# Fitting a helical minibinder to a YecA family protein

The site on this YecA family protein from Pseudoalteromonas mixes nonpolar patches with many acidic side chains. A binder must cover the greasy surface while leaving the neighboring carboxylates either a polar partner or access to water.

Target sequence: MHDFSFTAADQLNLENYFSARKLSIDIAFLQGYLFATCIDPNGIEVDKWLKTLTNADPELDESIAFALMALHHEISEQVYETEFQLPWNGETPLEQKINWAEGFLMAATPFYEQLMSSPLADDIKQALQVSTEQLGLFALGEQQLTIYCDKIGQSLAEFQLTQAQLADEFAASYAELVEVAAVNSGLFE

The starting binder has 67 residues and meets the target with two helices.

Starting sequence: MSDDDFEDLDYSELELLAFLFGFQVAREYMNEDDDKYKRRRRRRRRRQFRDYRRARRRRRGDDGDDD

Modelled complex:
């Protein structure tokens, strides 16, 4: 069980691996993606999400695979055994918030669409929609966020502080909300 | 994902109200059958742990697991 610890060396290895592959995948992206993967009611297997994240790298090193598994385990411990908190806040650089949200939506969109297409109770459906949109909000990107802020007369800096606080509140209950939706949908046992 | 049509000038207030409603909804469903959701959580965690062990075995050279 000691083999599942996520270390500073693991983080450095992941950063170097993804940087070398010229992908827009950083630690923030991985954290958002794996948060949603942990929660996915379909129960996505490790080999499947590893293949997705590494673009089916045929030379994937054991150290990278184990670092990704350790990160997934750390996030799952936070979600299900302790208390989950977003790894970013309103003061975190915008790019990291964007990358986290992009990772989150990449993994969450399939189960979100599956649940939203099911006969959910209206209150559950509304709660799931707002929560998923709020957690994915920064994925709109800097250009679209700037346009929106200009329209409402709010600075982008102030917007980030406010929306990050809302996202933190939504993240605290998201796994529970998805589990409630999964049960109510009738699609999962 | 929200559409790109934002009609309200005070989006954050509307989102906060929707959060308070949605959070209460999840809490109410889970509180009505707490044991069910605890069992599902434990089952999910056990499956995740087994899956980690299986994936590690396949990559460490015990992945010829016809045995």
């Amino acid at each position: 069980m000691h083999d599942f610890s996520f270390t500073a060396a693991d983080q450095l290895n992941l950063e170097n691996y993804f940087s070398a592959r010229k992908l827009s995948i950083d630690i923030a992206f991985l954290q958002g993606y794996l948060f949603a993967t942990c929660i996915d009611p379909n129960g996505i297997e490790v080999d499947k999400w590893l293949k997705t994240l590494t673009n089916a790298d045929p030379e994937l090193d054991e150290s990278i695979a184990f670092a990704l598994m350790a990160l997934h385990h750390e996030i799952s411990e936070q979600v299900y055994e302790t208390e989950f908190q977003l790894p970013w806040n309103g003061e975190t650089p915008l790019e990291q918030k964007i990358n986290w949200a992009e990772g989150f939506l990449m993994a969450a969109t399939p189960f979100y669409e599956q649940l939203m297409s099911s006969p959910l109770a209206d209150d559950i459906k509304q709660a799931l929609q707002v929560s998923t949109e709020q957690l994915g909000l920064f994925a709109l990107g800097e250009q679209q966020l700037t346009i929106y802020c200009d329209k409402i007369g709010q600075s982008l800096a102030e917007f980030q502080l406010t929306q990050a606080q809302l996202a933190d509140e939504f993240a605290a209950s998201y796994a529970e909300l998805v589990e409630v939706a999964a049960v109510n949908s009738g699609l999962f046992e | 994902m929200s559409d790109d049509d934002f009609e309200d000038l005070d989006y954050s207030e509307l989102e906060l109200l929707a959060f308070l409603f949605g959070f209460q909804v999840a809490r109410e469903y889970m509180n009505e059958d707490d044991d069910k959701y605890k069992r599902r959580r434990r089952r999910r965690r056990r499956r995740q742990f087994r899956d980690y062990r299986r994936a590690r075995r396949r990559r460490r050279g015990d992945d010829g697991d016809d045995d």

Each round applies the swaps in its heading to the best design so far. All structures and effects described here are predictions from models, untested by experiment.

## Round 1: arginine 40 to glycine, arginine 43 to lysine

In the binder's second helix, Arg40 pairs with target Glu179, rests on Val183 and hydrogen-bonds to the backbone of Glu189, a residue that binder Arg43 only grazes.

The predicted effect is strongly negative, and both swaps are dropped. The variant cannot be placed reliably on the target. Flexible glycine may destabilize the helix, though the swaps are not separated.

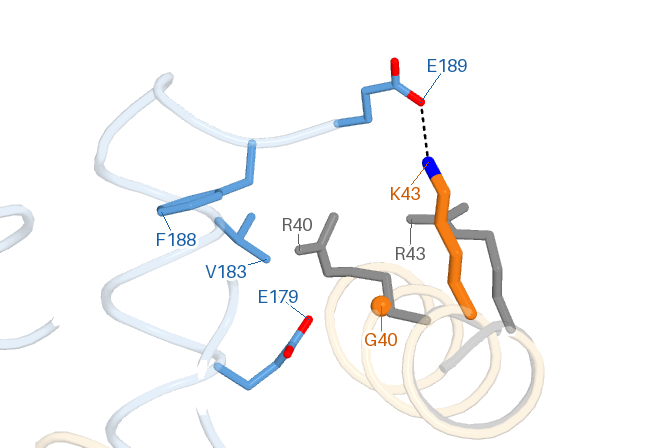
Arginine 40 to glycine and arginine 43 to lysine near target Glu179, Val183 and Glu189, with old side chains gray, new ones orange and target residues blue. The close-ups each come from a single predicted structure, whose polar contacts are dashed; the text goes by what most predictions agree on, which may be fewer bonds.

## Round 2: arginine 44 to histidine, arginine 59 to isoleucine

On the same helix, Arg44 pairs with target Glu179 and hydrogen-bonds to Tyr80 and the backbones of Cys38 and Asp40. Binder Arg59 touches target Ala65.

The predicted effect is positive, so both carry forward. His44 keeps the target's Cys38 and Tyr80, while Ile59 lies against its Glu62 and Phe66. Nonpolar contact with that phenylalanine may help, but either swap could be responsible.

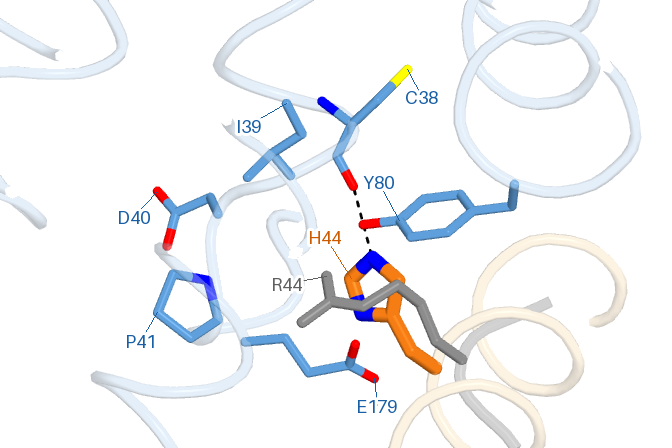
Arginine 44 to histidine beside target Cys38, Asp40, Tyr80 and Glu179.

## Round 3: serine 12 to asparagine, arginine 45 to histidine

Ser12, in the binder's first helix, brushes target Thr162. Arg45, in the second, forms salt bridges with target Glu77 and Glu81 and contacts Ser76 and Tyr80.

Neither swap stays, because the predicted effect is negative. Asn12 finds no lasting partner, and His45 replaces the salt bridges with hydrogen bonds. A mostly uncharged histidine probably suits this acidic patch less well.

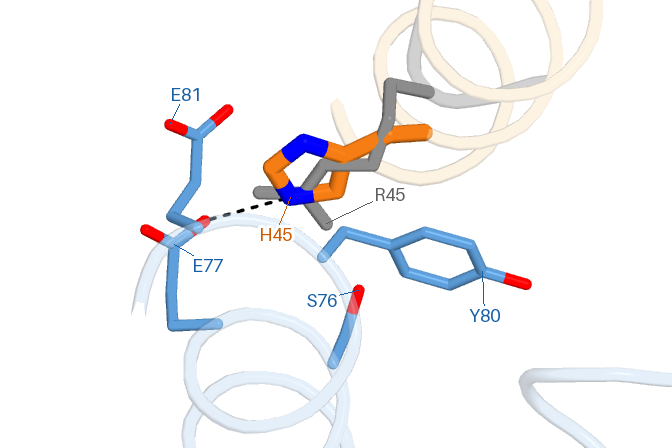
Arginine 45 to histidine among target Ser76, Glu77, Tyr80 and Glu81.

## Round 4: tyrosine 52 to glutamate

The binder's second-helix Tyr52 nestles among target Phe4, Val46, His72 and His73, hydrogen-bonding to His72 and the His73 backbone.

The predicted effect is neutral, and tyrosine stays. Glu52 contacts only target His73, still with a hydrogen bond, so the ring may contribute less than its many neighbors suggest.

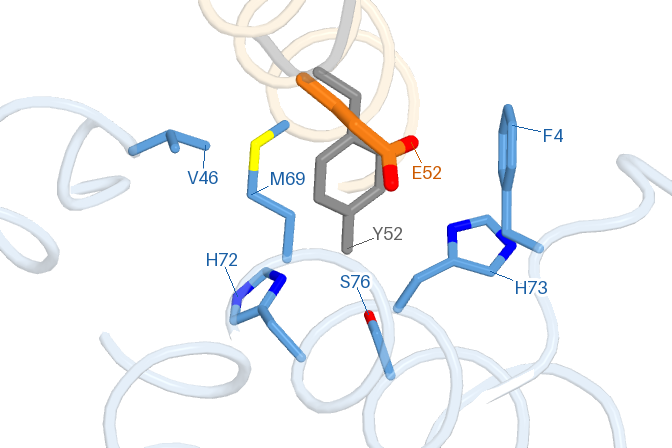
Tyrosine 52 to glutamate among target Phe4, Val46, His72 and His73.

## Round 5: phenylalanine 23 to arginine

Phe23, on the binder's first helix, rests against target Ser173.

This swap has a positive predicted effect and is kept. Arg23 preserves that contact and adds a salt bridge to target Glu169. A charged tip likely suits these polar surroundings better than a nonpolar ring.

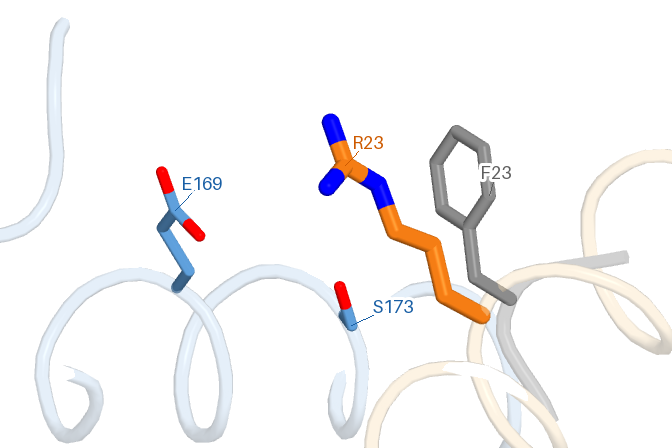
Phenylalanine 23 to arginine beside target Glu169 and Ser173.

## Round 6: methionine 30 to aspartate, phenylalanine 49 to tyrosine

The binder's first-helix Met30 lies across target Glu176, Glu179 and Val180. Its second-helix Phe49 skims target His73 and Glu77.

The pair is discarded after a strongly negative predicted effect. Tyr49 leans on target His73 and hydrogen-bonds to Glu77, but Asp30 brings negative charge close to target Glu176. Repulsion and lost packing are the likely causes.

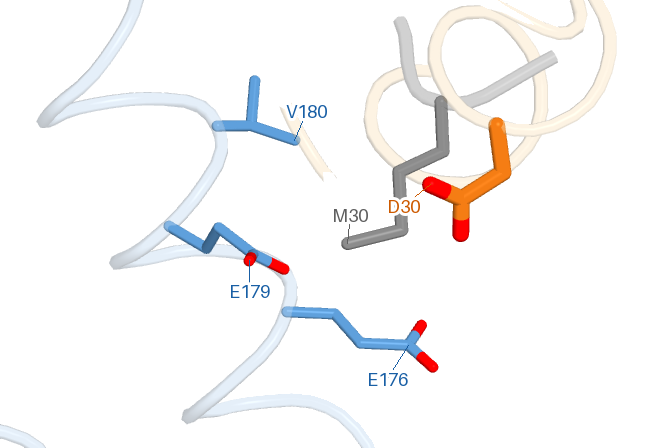
Methionine 30 to aspartate near target Glu176, Glu179 and Val180.

## Round 7: arginine 40 to methionine, tyrosine 52 to glutamate

Binder Arg40 now touches only target Val183, while binder Tyr52 has added target Met69 to its neighbors.

The predicted effect is neutral, so neither is adopted. Met40 meets target Ala182 and Val183, and Glu52 again holds target His73. Charge at binder position 40 appears dispensable.

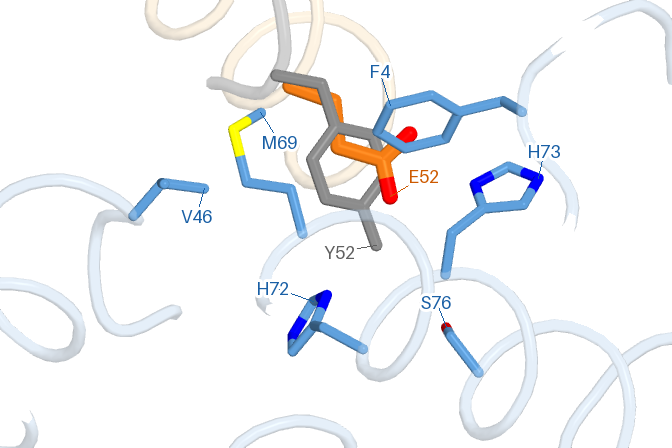
Tyrosine 52 to glutamate near target Met69, His72 and His73.

## Round 8: tyrosine 29 to isoleucine, tyrosine 52 to valine

The binder's first-helix Tyr29 hydrogen-bonds to target Asp123 and covers Ile124, Val180 and Asn184. Its Tyr52 still sits by the target's histidines.

Here the predicted effect is strongly negative, and both tyrosines remain. No dependable binding arrangement emerges. Since position 52 tolerates glutamate, losing Tyr29 is the likelier cause, although valine could do harm of its own.

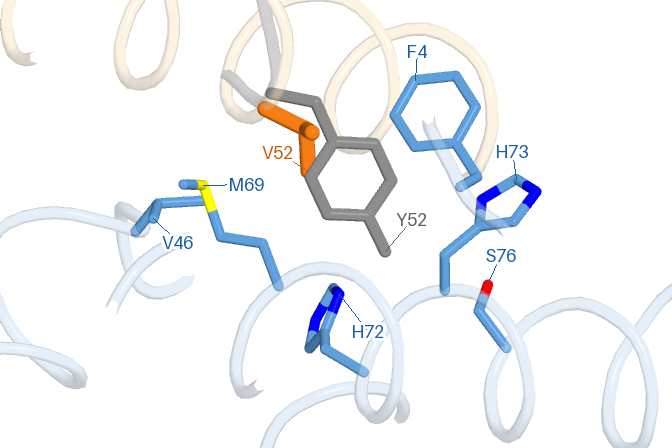
Tyrosine 52 to valine among target Phe4, Val46, His72 and His73.

## Round 9: aspartate 3 to tyrosine, glycine 22 to valine

Asp3, in a binder loop, has no persistent target contact. First-helix Gly22 scarcely reaches target Ala127, Ser131 and Leu177.

With a positive predicted effect, both join the best design so far. Tyr3 remains unengaged, while Val22 fits against target Ala127, Val130 and Ser131. Filling that gap is a plausible explanation, though valine is not tried alone.

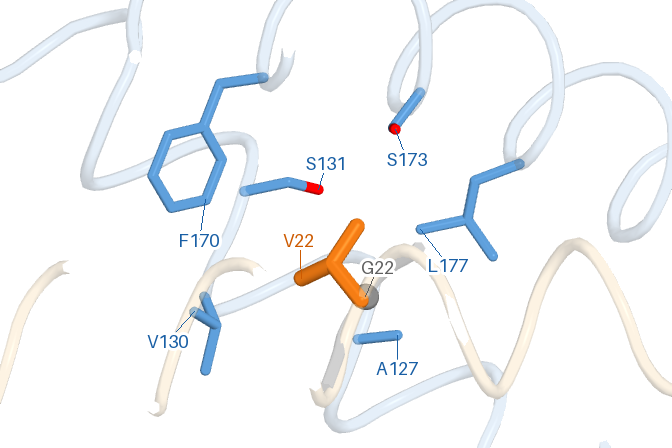
Glycine 22 to valine facing target Ala127, Val130 and Ser131.

## Round 10: lysine 36 to phenylalanine, arginine 40 to methionine

Lys36 and Arg40, on the binder's second helix, both lean on target Val183.

The predicted effect is neutral, and neither swap is retained. Phe36 keeps the contact and Met40 loses it, suggesting that this spot is undemanding.

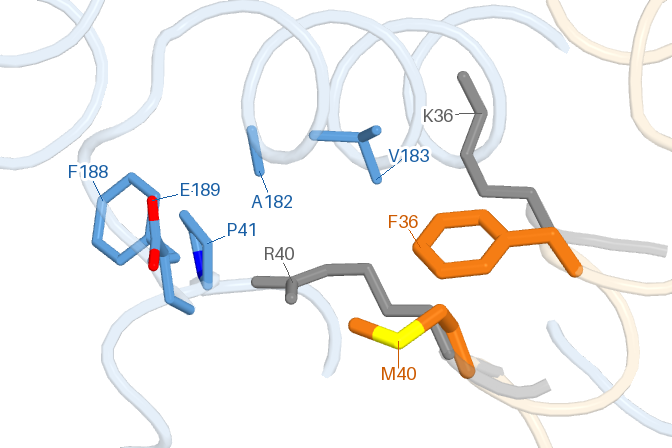
Lysine 36 to phenylalanine and arginine 40 to methionine around target Ala182 and Val183.

## Round 11: tyrosine 37 to arginine, glutamine 48 to leucine

The binder's second-helix Tyr37 covers target Glu179, Val180 and Val183 and hydrogen-bonds to Asn184. Its Gln48 hydrogen-bonds to target Ser76 and the Cys38 backbone.

A strongly negative predicted effect rules the pair out. The binder's placement becomes too uncertain to read contacts. Leucine cannot make glutamine's side-chain hydrogen bonds, which may compound the loss of the ring.

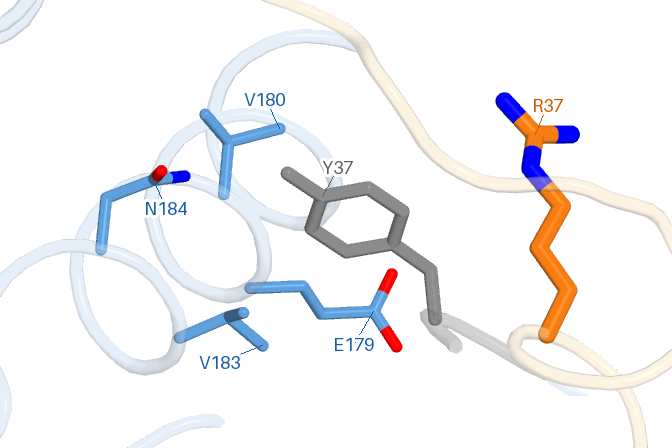
Tyrosine 37 to arginine, overlaid on the earlier design's pose, near target Glu179, Val180, Val183 and Asn184.

## Round 12: glutamate 15 to leucine, tyrosine 52 to glutamate

The binder's first-helix Glu15 touches target Gln163 and Leu166, and its Tyr52 has the same neighbors as before.

The predicted effect is neutral, leaving the design unchanged. Leu15 reaches target Gln134, Thr162, Gln163 and Phe170, while Glu52 keeps only target His73. The contacts do not explain why leucine's wider reach brings no net gain.

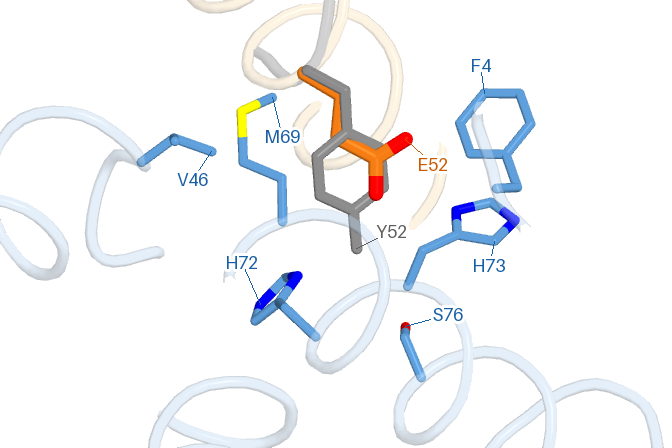
Tyrosine 52 to glutamate beside target Val46, His72 and His73.

## Round 13: alanine 18 to leucine, tyrosine 37 to arginine

The binder's first-helix Ala18 lightly touches target Val130 and Phe170. Its Tyr37 still covers target Val180 and Val183.

This time the predicted effect is negative, and both swaps are dropped. Leu18 settles on target Val130. Arg37 pairs with target Glu179 but loses the valines and Asn184, so a salt bridge seems a poor trade for the ring.

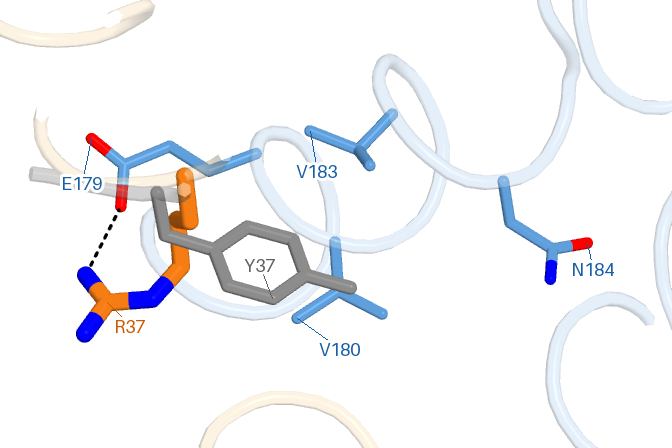
Tyrosine 37 to arginine beside target Glu179, Val180, Val183 and Asn184.

## Round 14: tyrosine 11 to valine, arginine 40 to glutamine

The binder's first-helix Tyr11 lies on target Ile152, Phe159 and Thr162 and hydrogen-bonds to Gln163. Its Arg40 touches target Val183.

Together the swaps have a neutral predicted effect and are set aside. Gln40 keeps the contact, but Val11 only grazes the target, suggesting that this tyrosine is not essential.

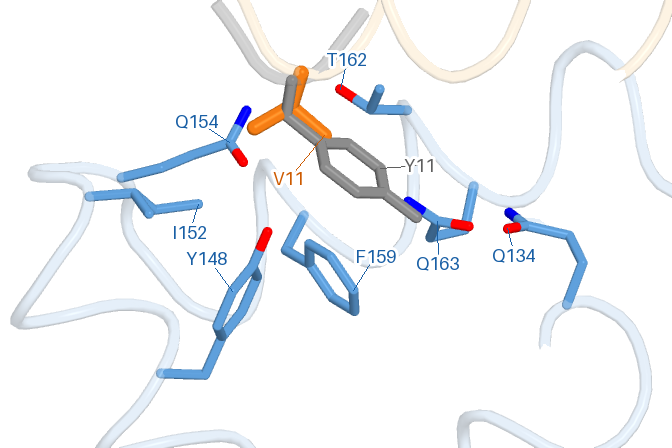
Tyrosine 11 to valine near target Ile152, Phe159, Thr162 and Gln163.

## Round 15: tyrosine 11 to lysine, glutamate 15 to asparagine

Binder Tyr11 and Glu15, a helical turn apart, both contact target Gln163 and its surroundings.

The predicted effect is neutral, and the originals stay. Lys11 rests on target Thr162, while Asn15 hydrogen-bonds to target Gln134 and Gln163. This end of the helix appears to accept varied chemistry.

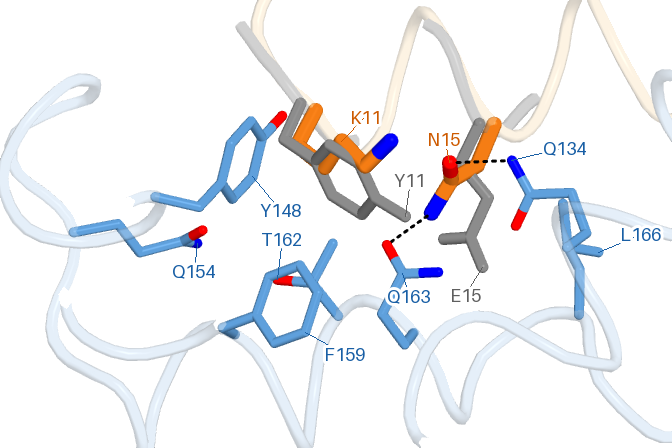
Tyrosine 11 to lysine and glutamate 15 to asparagine near target Gln134, Thr162 and Gln163.

## What this target wants from a binder

The best design overall comes from round 9 and is predicted to be far better than the start. Its new residues are Tyr3, Val22, Arg23, His44 and Ile59.

Final sequence: MSYDDFEDLDYSELELLAFLFVRQVAREYMNEDDDKYKRRRRRHRRRQFRDYRRARRRIRGDDGDDD

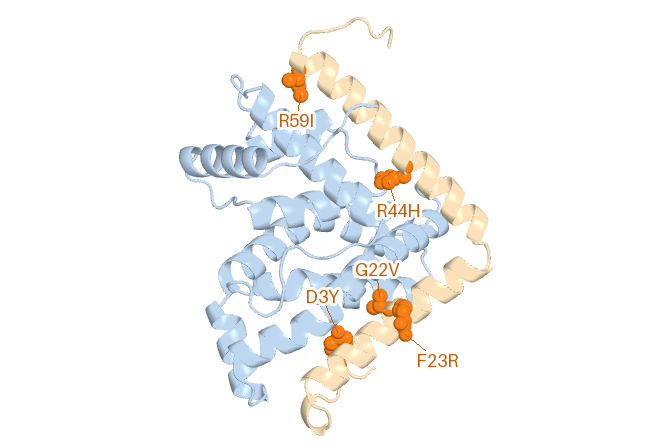
The final complex, with the target pale blue, the binder pale orange and side chains that differ from the start as orange spheres.

The predictions favor aromatic or nonpolar side chains at binder positions 29, 30 and 37, around target Val180, and a compact nonpolar one at 22. They favor arginine at 45, facing target Glu77 and Glu81, and at 23, although its salt bridge to target Glu169 is not among the final design's contacts. Histidine at 44 with isoleucine at 59 also fares well, and a hydrogen-bonding side chain at 48 seems worth keeping. Because most swaps come in pairs, these assignments are largely inferences.

Binder positions 11, 15 and 36 look permissive, 40 accepts methionine or glutamine, and 52 accepts glutamate. The predictions argue against negative charge beside target Glu176, glycine at binder position 40, and giving up the rings at 29 and 37.